Mutating a minibinder against a staphylococcal DUF309 protein

The surface covered by this binder is mostly helical, with aromatic side chains set among many charged ones and loops along its edges. It belongs to a DUF309 domain-containing protein from Staphylococcus, and the sequence shown may be a single domain.

Target: MEEALLSFYYQFHAQQHYFLCHDILEDAWKKQPFFSKEDAVVSLILCATGCYHFRRGNCKGASTLFKRAYRVANLILKNIENLGLSSQKYLTLLTQLKKQATQNCPFQVIELPLLESTKKKLKSKFPDYQLMTKINDSPYIYDHHLLRDRHAVELARNDALKRRKLK

The starting design, a three-helix minibinder of 87 residues: MSPEDEREALFLLDELWFLLFFLDAFLEQAGGSDSRRARELRRRYERIRAVYDFIKQGRPSRRELRRARREVDEFDDYIDELFDSPQ

Computed backbone of the complex, before any changes:
Amino acid sequence: MEEALLSFYYQFHAQQHYFLCHDILEDAWKKQPFFSKEDAVVSLILCATGCYHFRRGNCKGASTLFKRAYRVANLILKNIENLGLSSQKYLTLLTQLKKQATQNCPFQVIELPLLESTKKKLKSKFPDYQLMTKINDSPYIYDHHLLRDRHAVELARNDALKRRKLK
Amino acid sequence: MSPEDEREALFLLDELWFLLFFLDAFLEQAGGSDSRRARELRRRYERIRAVYDFIKQGRPSRRELRRARREVDEFDDYIDELFDSPQ
């Protein structure tokens, strides 16, 4: 989980690759033996998804995801700090993002409120880490999900389910 | 399709992708369970998957886009109910 969180923060801040952020944490979340929609990492997954929608101009979709991210985080503030974030600053950020999306404000660079200990670990793992202070306009970042085959994901799940039923 | 309709279709595809991905996690967790919740998840998954395929493969009319948007919004209500549930 810790390696996935550091990769998430790197991609979120240094690349603004919100789709990859979602993938990194969702894969790590699903590998846990008793993963739940109430797990603290689900708030970060929803936040990254909200950012993906917001940058693409889907302000309504973004607002929905920031609201859900807030709901999850607000139930478990202690566990949010275990992710390496200031829990109060994170809740404030989600409230601001939901408000900006609801008001159709232009997308702006977003910085998660990382604890200093988290920043140190991040720089140690990624020596080139720094916050990207301009919006990343790369088409690869905007459209990455359109390149993935939904059918392959479903085939892998269906094969897993069929193997369980046969046993 | 008009530029507005093309934009709405892309937004629907984005939203449907993440909704389906989220449901995949819970369907995998449910496994082969035959509980009422597992059956409802499978039914809703198949309904939303059909909407995704229709939008992706076709040139939906404005009426069909409005119907798809209602399906997504109704499904968002279901997701909010899941987050309100203790399970």

Nothing here is measured in a lab: structures and effects alike come from computer prediction. Each design mutates the running best, initially the starting design, and is compared with it.

1. Q: What does L to M at position 20, in the binder's first helix, do? A: It is predicted to be tolerated, and the running best stays. L20 rests against target R150, whereas the more flexible methionine finds no lasting partner. Binder D24 also loses its salt bridge to R150, suggesting that neither contact is essential.

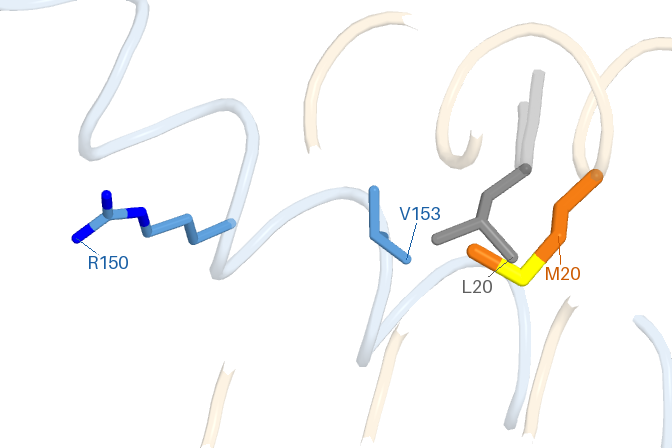
L to M at position 20 near target R150 and V153, with the old side chain gray, the new one orange and target residues blue. Here and below, any dashes link polar atoms that lie close in one sampled model; the description keeps to bonds found in a majority of the models.

2. Q: How about W to Y at position 17 and L to I at 27, in the first helix, with Y to F at 45 in the second? A: Predicted affinity holds level, so none is kept. The smaller Y17 retains target F19 but leaves R148, D149 and R150. I27 lets go of target R157, and F45 lacks the hydroxyl that hydrogen-bonded to R150, E154 and R157. The binder shifts and picks up contacts elsewhere, which may compensate.

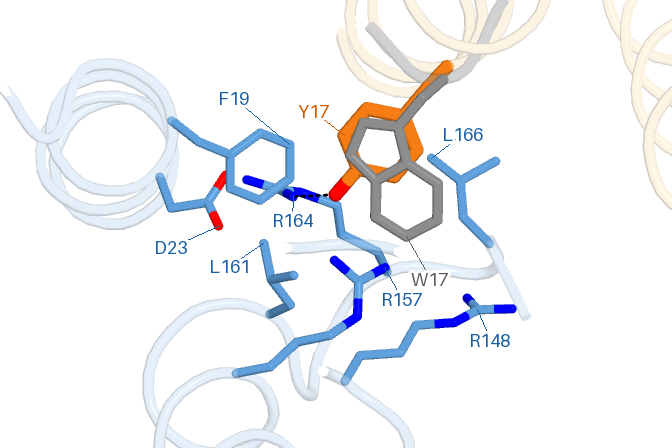
W to Y at position 17, with target residues including F19, D23 and R148.

3. Q: What follows from F to K at position 21 and E to Q at 28, in the first helix, plus L to F at 82 in the third? A: A large predicted loss, and the design is dropped. K21 keeps the phenylalanine's packing on target H22 and E26 and adds salt bridges to D23 and E26. However, Q28 loses a backbone hydrogen bond with target R164, F82 loses the leucine's packing and backbone bond with K37, and the binder moves. The bulkier F82 may fit poorly, but no mutation can be blamed individually.

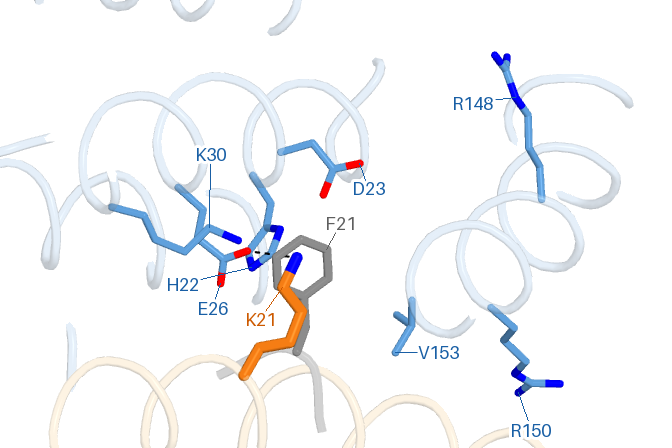
F to K at position 21, with target residues including H22, D23 and E26.

4. Q: And P to Y at position 86, in the binder's tail? A: This is computed to be highly unfavorable and is discarded. The proline only grazes target K37 and E38, and the tyrosine makes no stable contact. Yet the binder repositions, and its D14 loses both target R56 and H145. Proline's rigidity may help set the tail, though the local contacts do not explain so large an effect.

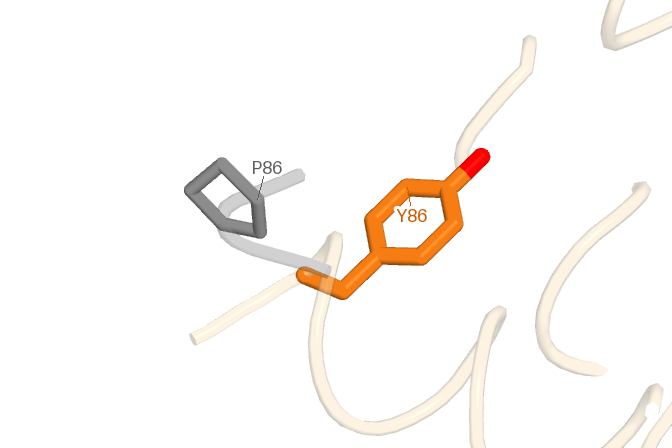
P to Y at position 86, with the old binder overlaid on the new pose and no target residue near enough to draw.

5. Q: What if the first helix takes E to D at position 15, D to K at 24 and L to V at 27? A: The set is computed to be neutral, leaving the running best in place. The shorter D15 still hydrogen-bonds to target N58. Reversing the charge at 24 removes salt bridges to target R150 and R157, and V27 no longer reaches R157. Binder A25 and F26 gain packing on target F35, perhaps making up the difference.

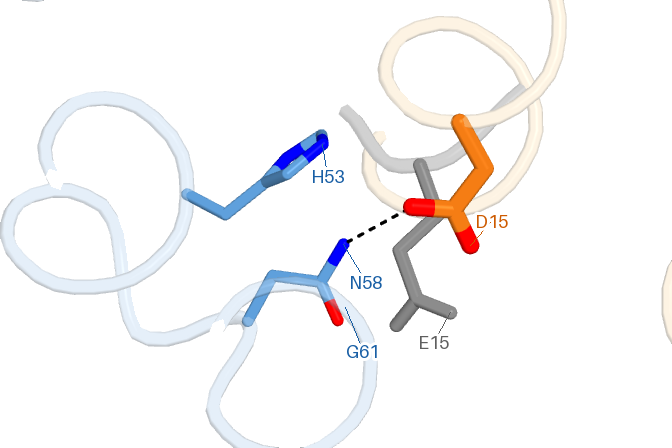
E to D at position 15, with target H53, N58 and G61.

6. Q: How does the first helix fare with W to Y at position 17, F to R at 21 and E to Q at 28? A: Predicted affinity rises, and this becomes the running best. R21 keeps the packing on target H22 and E26 and forms salt bridges with D23, E26 and D27, though it comes near the positive K30. Y17 keeps only target F19, Q28 gives up R164, and binder D24 trades R150 for K30. Arginine's long, charged side chain plausibly suits this acidic patch, but the credit belongs to the trio. Since design 3 also carried Q28 and a positive residue at 21, those features alone do not ensure a gain.

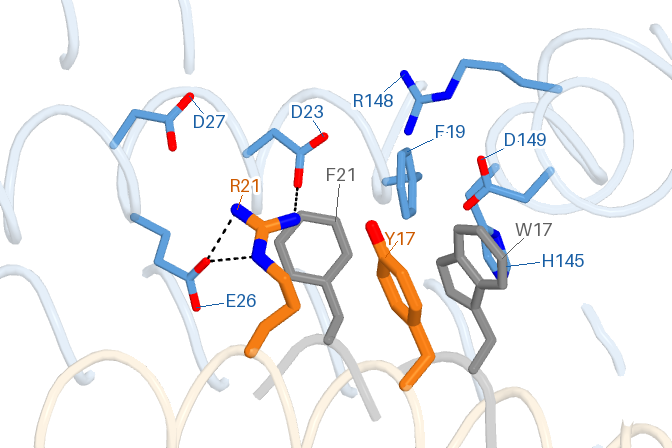
F to R at position 21 and W to Y at 17, with target residues including F19, D23, E26 and D27.

7. Q: What comes of R to D at position 69, in the third helix? A: It is predicted to be damaging and is not kept. The arginine has no regular partner, while the aspartate forms a salt bridge with target K60 and the binder shifts. The contacts do not explain the loss; an added salt bridge need not improve the overall fit.

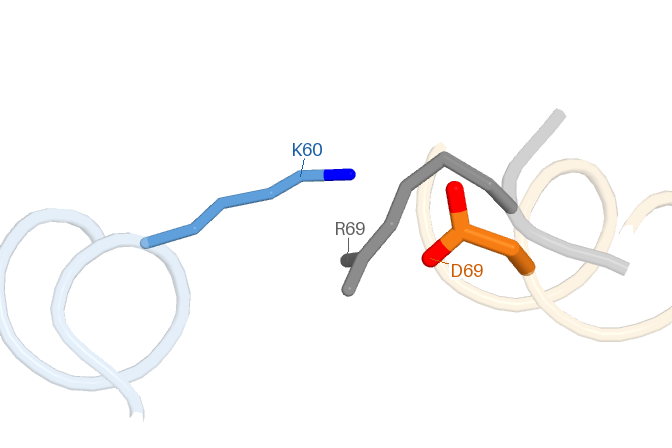
R to D at position 69, with target K60.

8. Q: Does G to N at position 58, in the loop after the second helix, matter? A: Predicted affinity scarcely moves, and the glycine stays. G58 only brushes target R157 and the asparagine makes no lasting contact, so there seems little to lose.

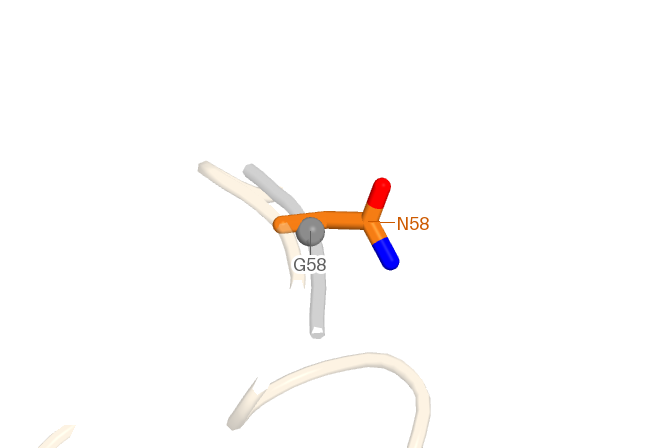
G to N at position 58, with no target residue near enough to draw.

9. Q: What about R to E at position 59, in the same loop? A: The charge reversal is predicted to be tolerated, without displacing the running best. R59 lies just within reach of target R157. Glutamate could in principle pair with that arginine, but no stable bridge forms.

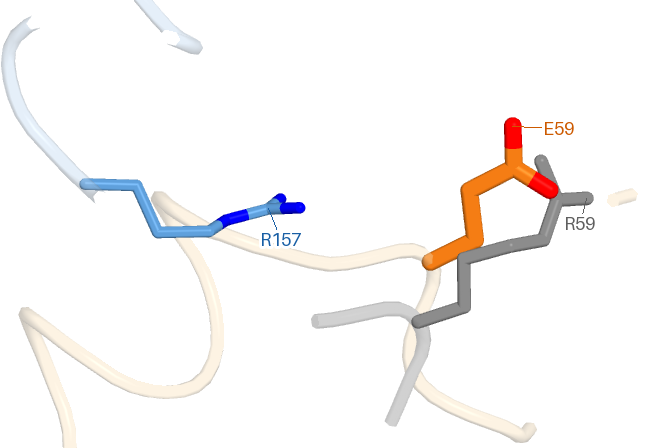
R to E at position 59, with target R157.

10. Q: What happens with F to D at position 18, in the first helix? A: Predicted affinity falls steeply, so the phenylalanine stays. F18 nests among target F19, H22, T49, Y52 and H53. The aspartate keeps only T49 and a hydrogen bond to H53, the binder moves, and its R21 loses target D27. A small charged group probably cannot fill this largely aromatic pocket and is costly to bury.

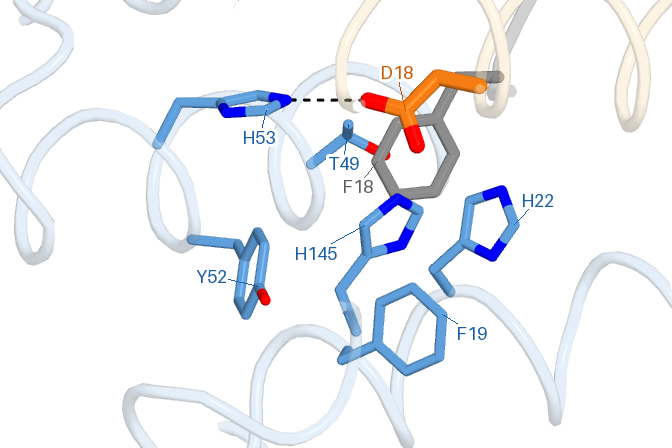
F to D at position 18, with target F19, H22, T49, Y52, H53 and H145.

11. Q: How do F to M at position 11 and F to V at 22, in the first helix, combine with R to A at loop position 59? A: They are computed to be unfavorable and are set aside. M11 keeps target N58 but loses G57. V22 gives up the packing on target W29 and V42, and A59 loses a marginal touch on R157. Since position 59 tolerated glutamate, the two missing rings are the likelier cause, though neither is tested alone.

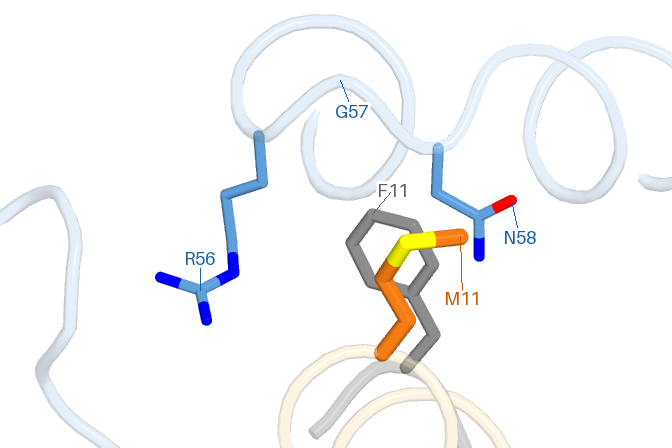
F to M at position 11, with target R56, G57 and N58.

12. Q: What is the effect of F to L at position 26, in the first helix? A: It is predicted to be advantageous, giving a new running best. Both side chains lie against target K37, but the binder resettles. Its F22 now reaches K37, its F83 adds packing on target R68 and R71, and its R21 escapes the like charge of K30. The smaller leucine may give its neighbors room to seat more closely.

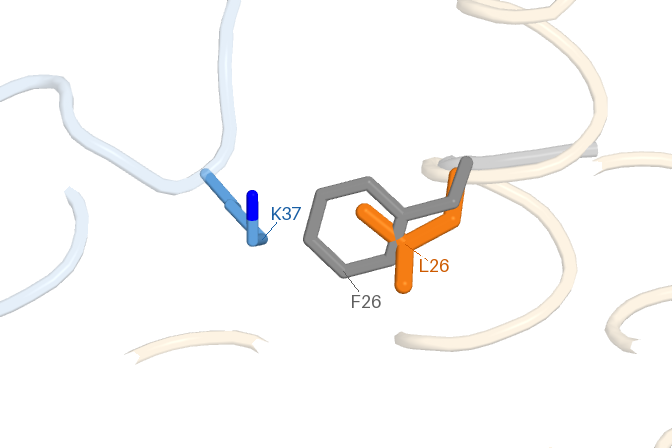
F to L at position 26 beside target K37, with the old binder overlaid on the new pose.

13. Q: What do Y to F at position 45 and R to K at 49, in the second helix, do alongside Q to N at 87 in the tail? A: They bring no clear predicted gain or loss and are not carried forward. Positions 45 and 49 have no lasting target contact before or after, and N87 only skims target K37 and E38. These conservative swaps appear to fall outside the working interface.

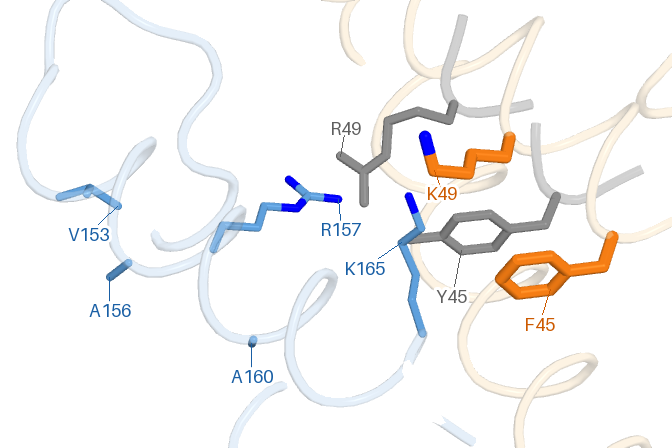
R to K at position 49 and Y to F at 45, with target residues including V153, A156 and R157.

14. Q: And Y to A at position 52, in the second helix, with D to Y at both 80 and 84 in the third? A: The result is a predicted loss, and the running best stands. Position 52 holds no target contact either way. D80 and D84 form salt bridges with target R68 and R71, respectively; the tyrosines instead pack on R71, V72 and L75. The binder shifts, and its D24 loses target K30. Acids seem to suit these arginines better, although A52 could also weaken the binder's own fold.

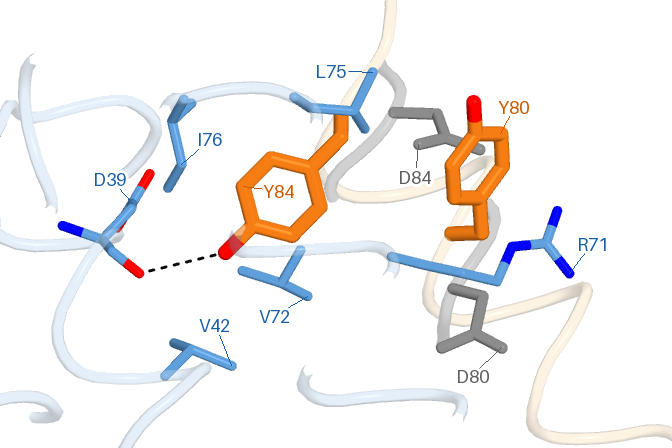
D to Y at positions 80 and 84, with target residues including R71, V72 and L75 and the old binder overlaid on the new pose.

15. Q: What results from D to M at loop position 34, with R to E at 39 and K to Y at 56 in the second helix? A: The combination is computed to be neutral and is not adopted. Positions 34 and 39 stay unengaged. Unlike the lysine, Y56 hydrogen-bonds to target R150 and packs on R150, V153 and R157. This region again seems to matter little.

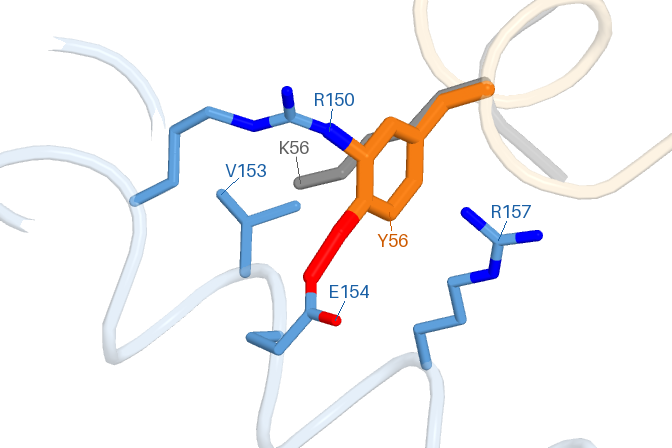
K to Y at position 56, with target R150, V153, E154 and R157.

16. Q: Does R to K at position 42, in the second helix, make a difference? A: Predicted affinity is essentially unchanged, and the arginine stays. Both side chains are positive, and neither engages the target consistently.

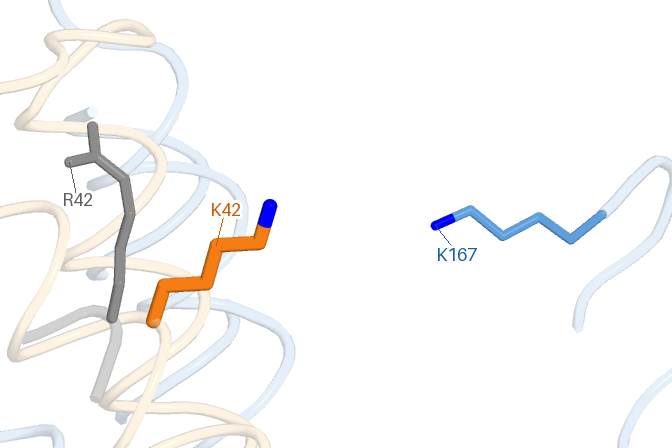
R to K at position 42, with target K167.

The overall best is design 12, whose modelled interface is confident and is predicted to improve on the start. It carries W to Y at position 17, F to R at 21, F to L at 26 and E to Q at 28.

Final sequence: MSPEDEREALFLLDELYFLLRFLDALLQQAGGSDSRRARELRRRYERIRAVYDFIKQGRPSRRELRRARREVDEFDDYIDELFDSPQ

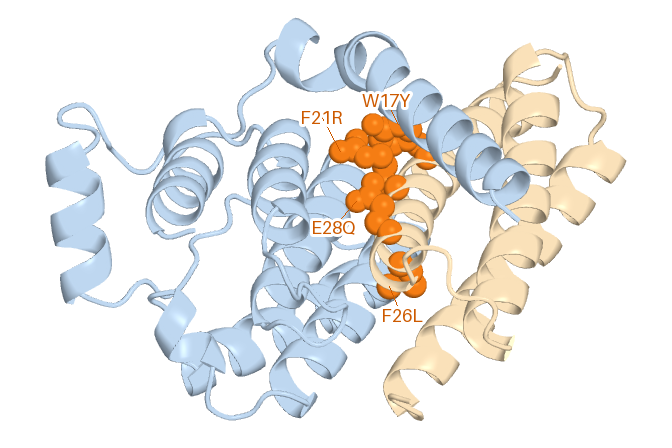
The final complex, with the target pale blue, the binder pale orange and side chains that differ from the start shown as orange spheres.

What does this target want? The predictions favor an interface carried by the binder's first and third helices. The clearest preference is for an aromatic ring at 18, in the pocket around target F19, Y52 and H53. They also favor keeping phenylalanines at 11 and 22 and placing leucine at 26, against target K37. Arginine at 21, facing target D23 and E26, is favored in company with Y17 and Q28. On the third helix, acids at 80 and 84 appear to suit target R68 and R71. Binder D14, bonded to target R56 and H145, and binder F83, packed on K37, R68, R71 and V72, look important but are never mutated.

The predictions argue against aspartate at 18 or 69, tyrosine in place of the proline at 86, and, less certainly, phenylalanine at 82. They give little reason to pursue contacts with target R150 and R157, which come and go with little computed effect.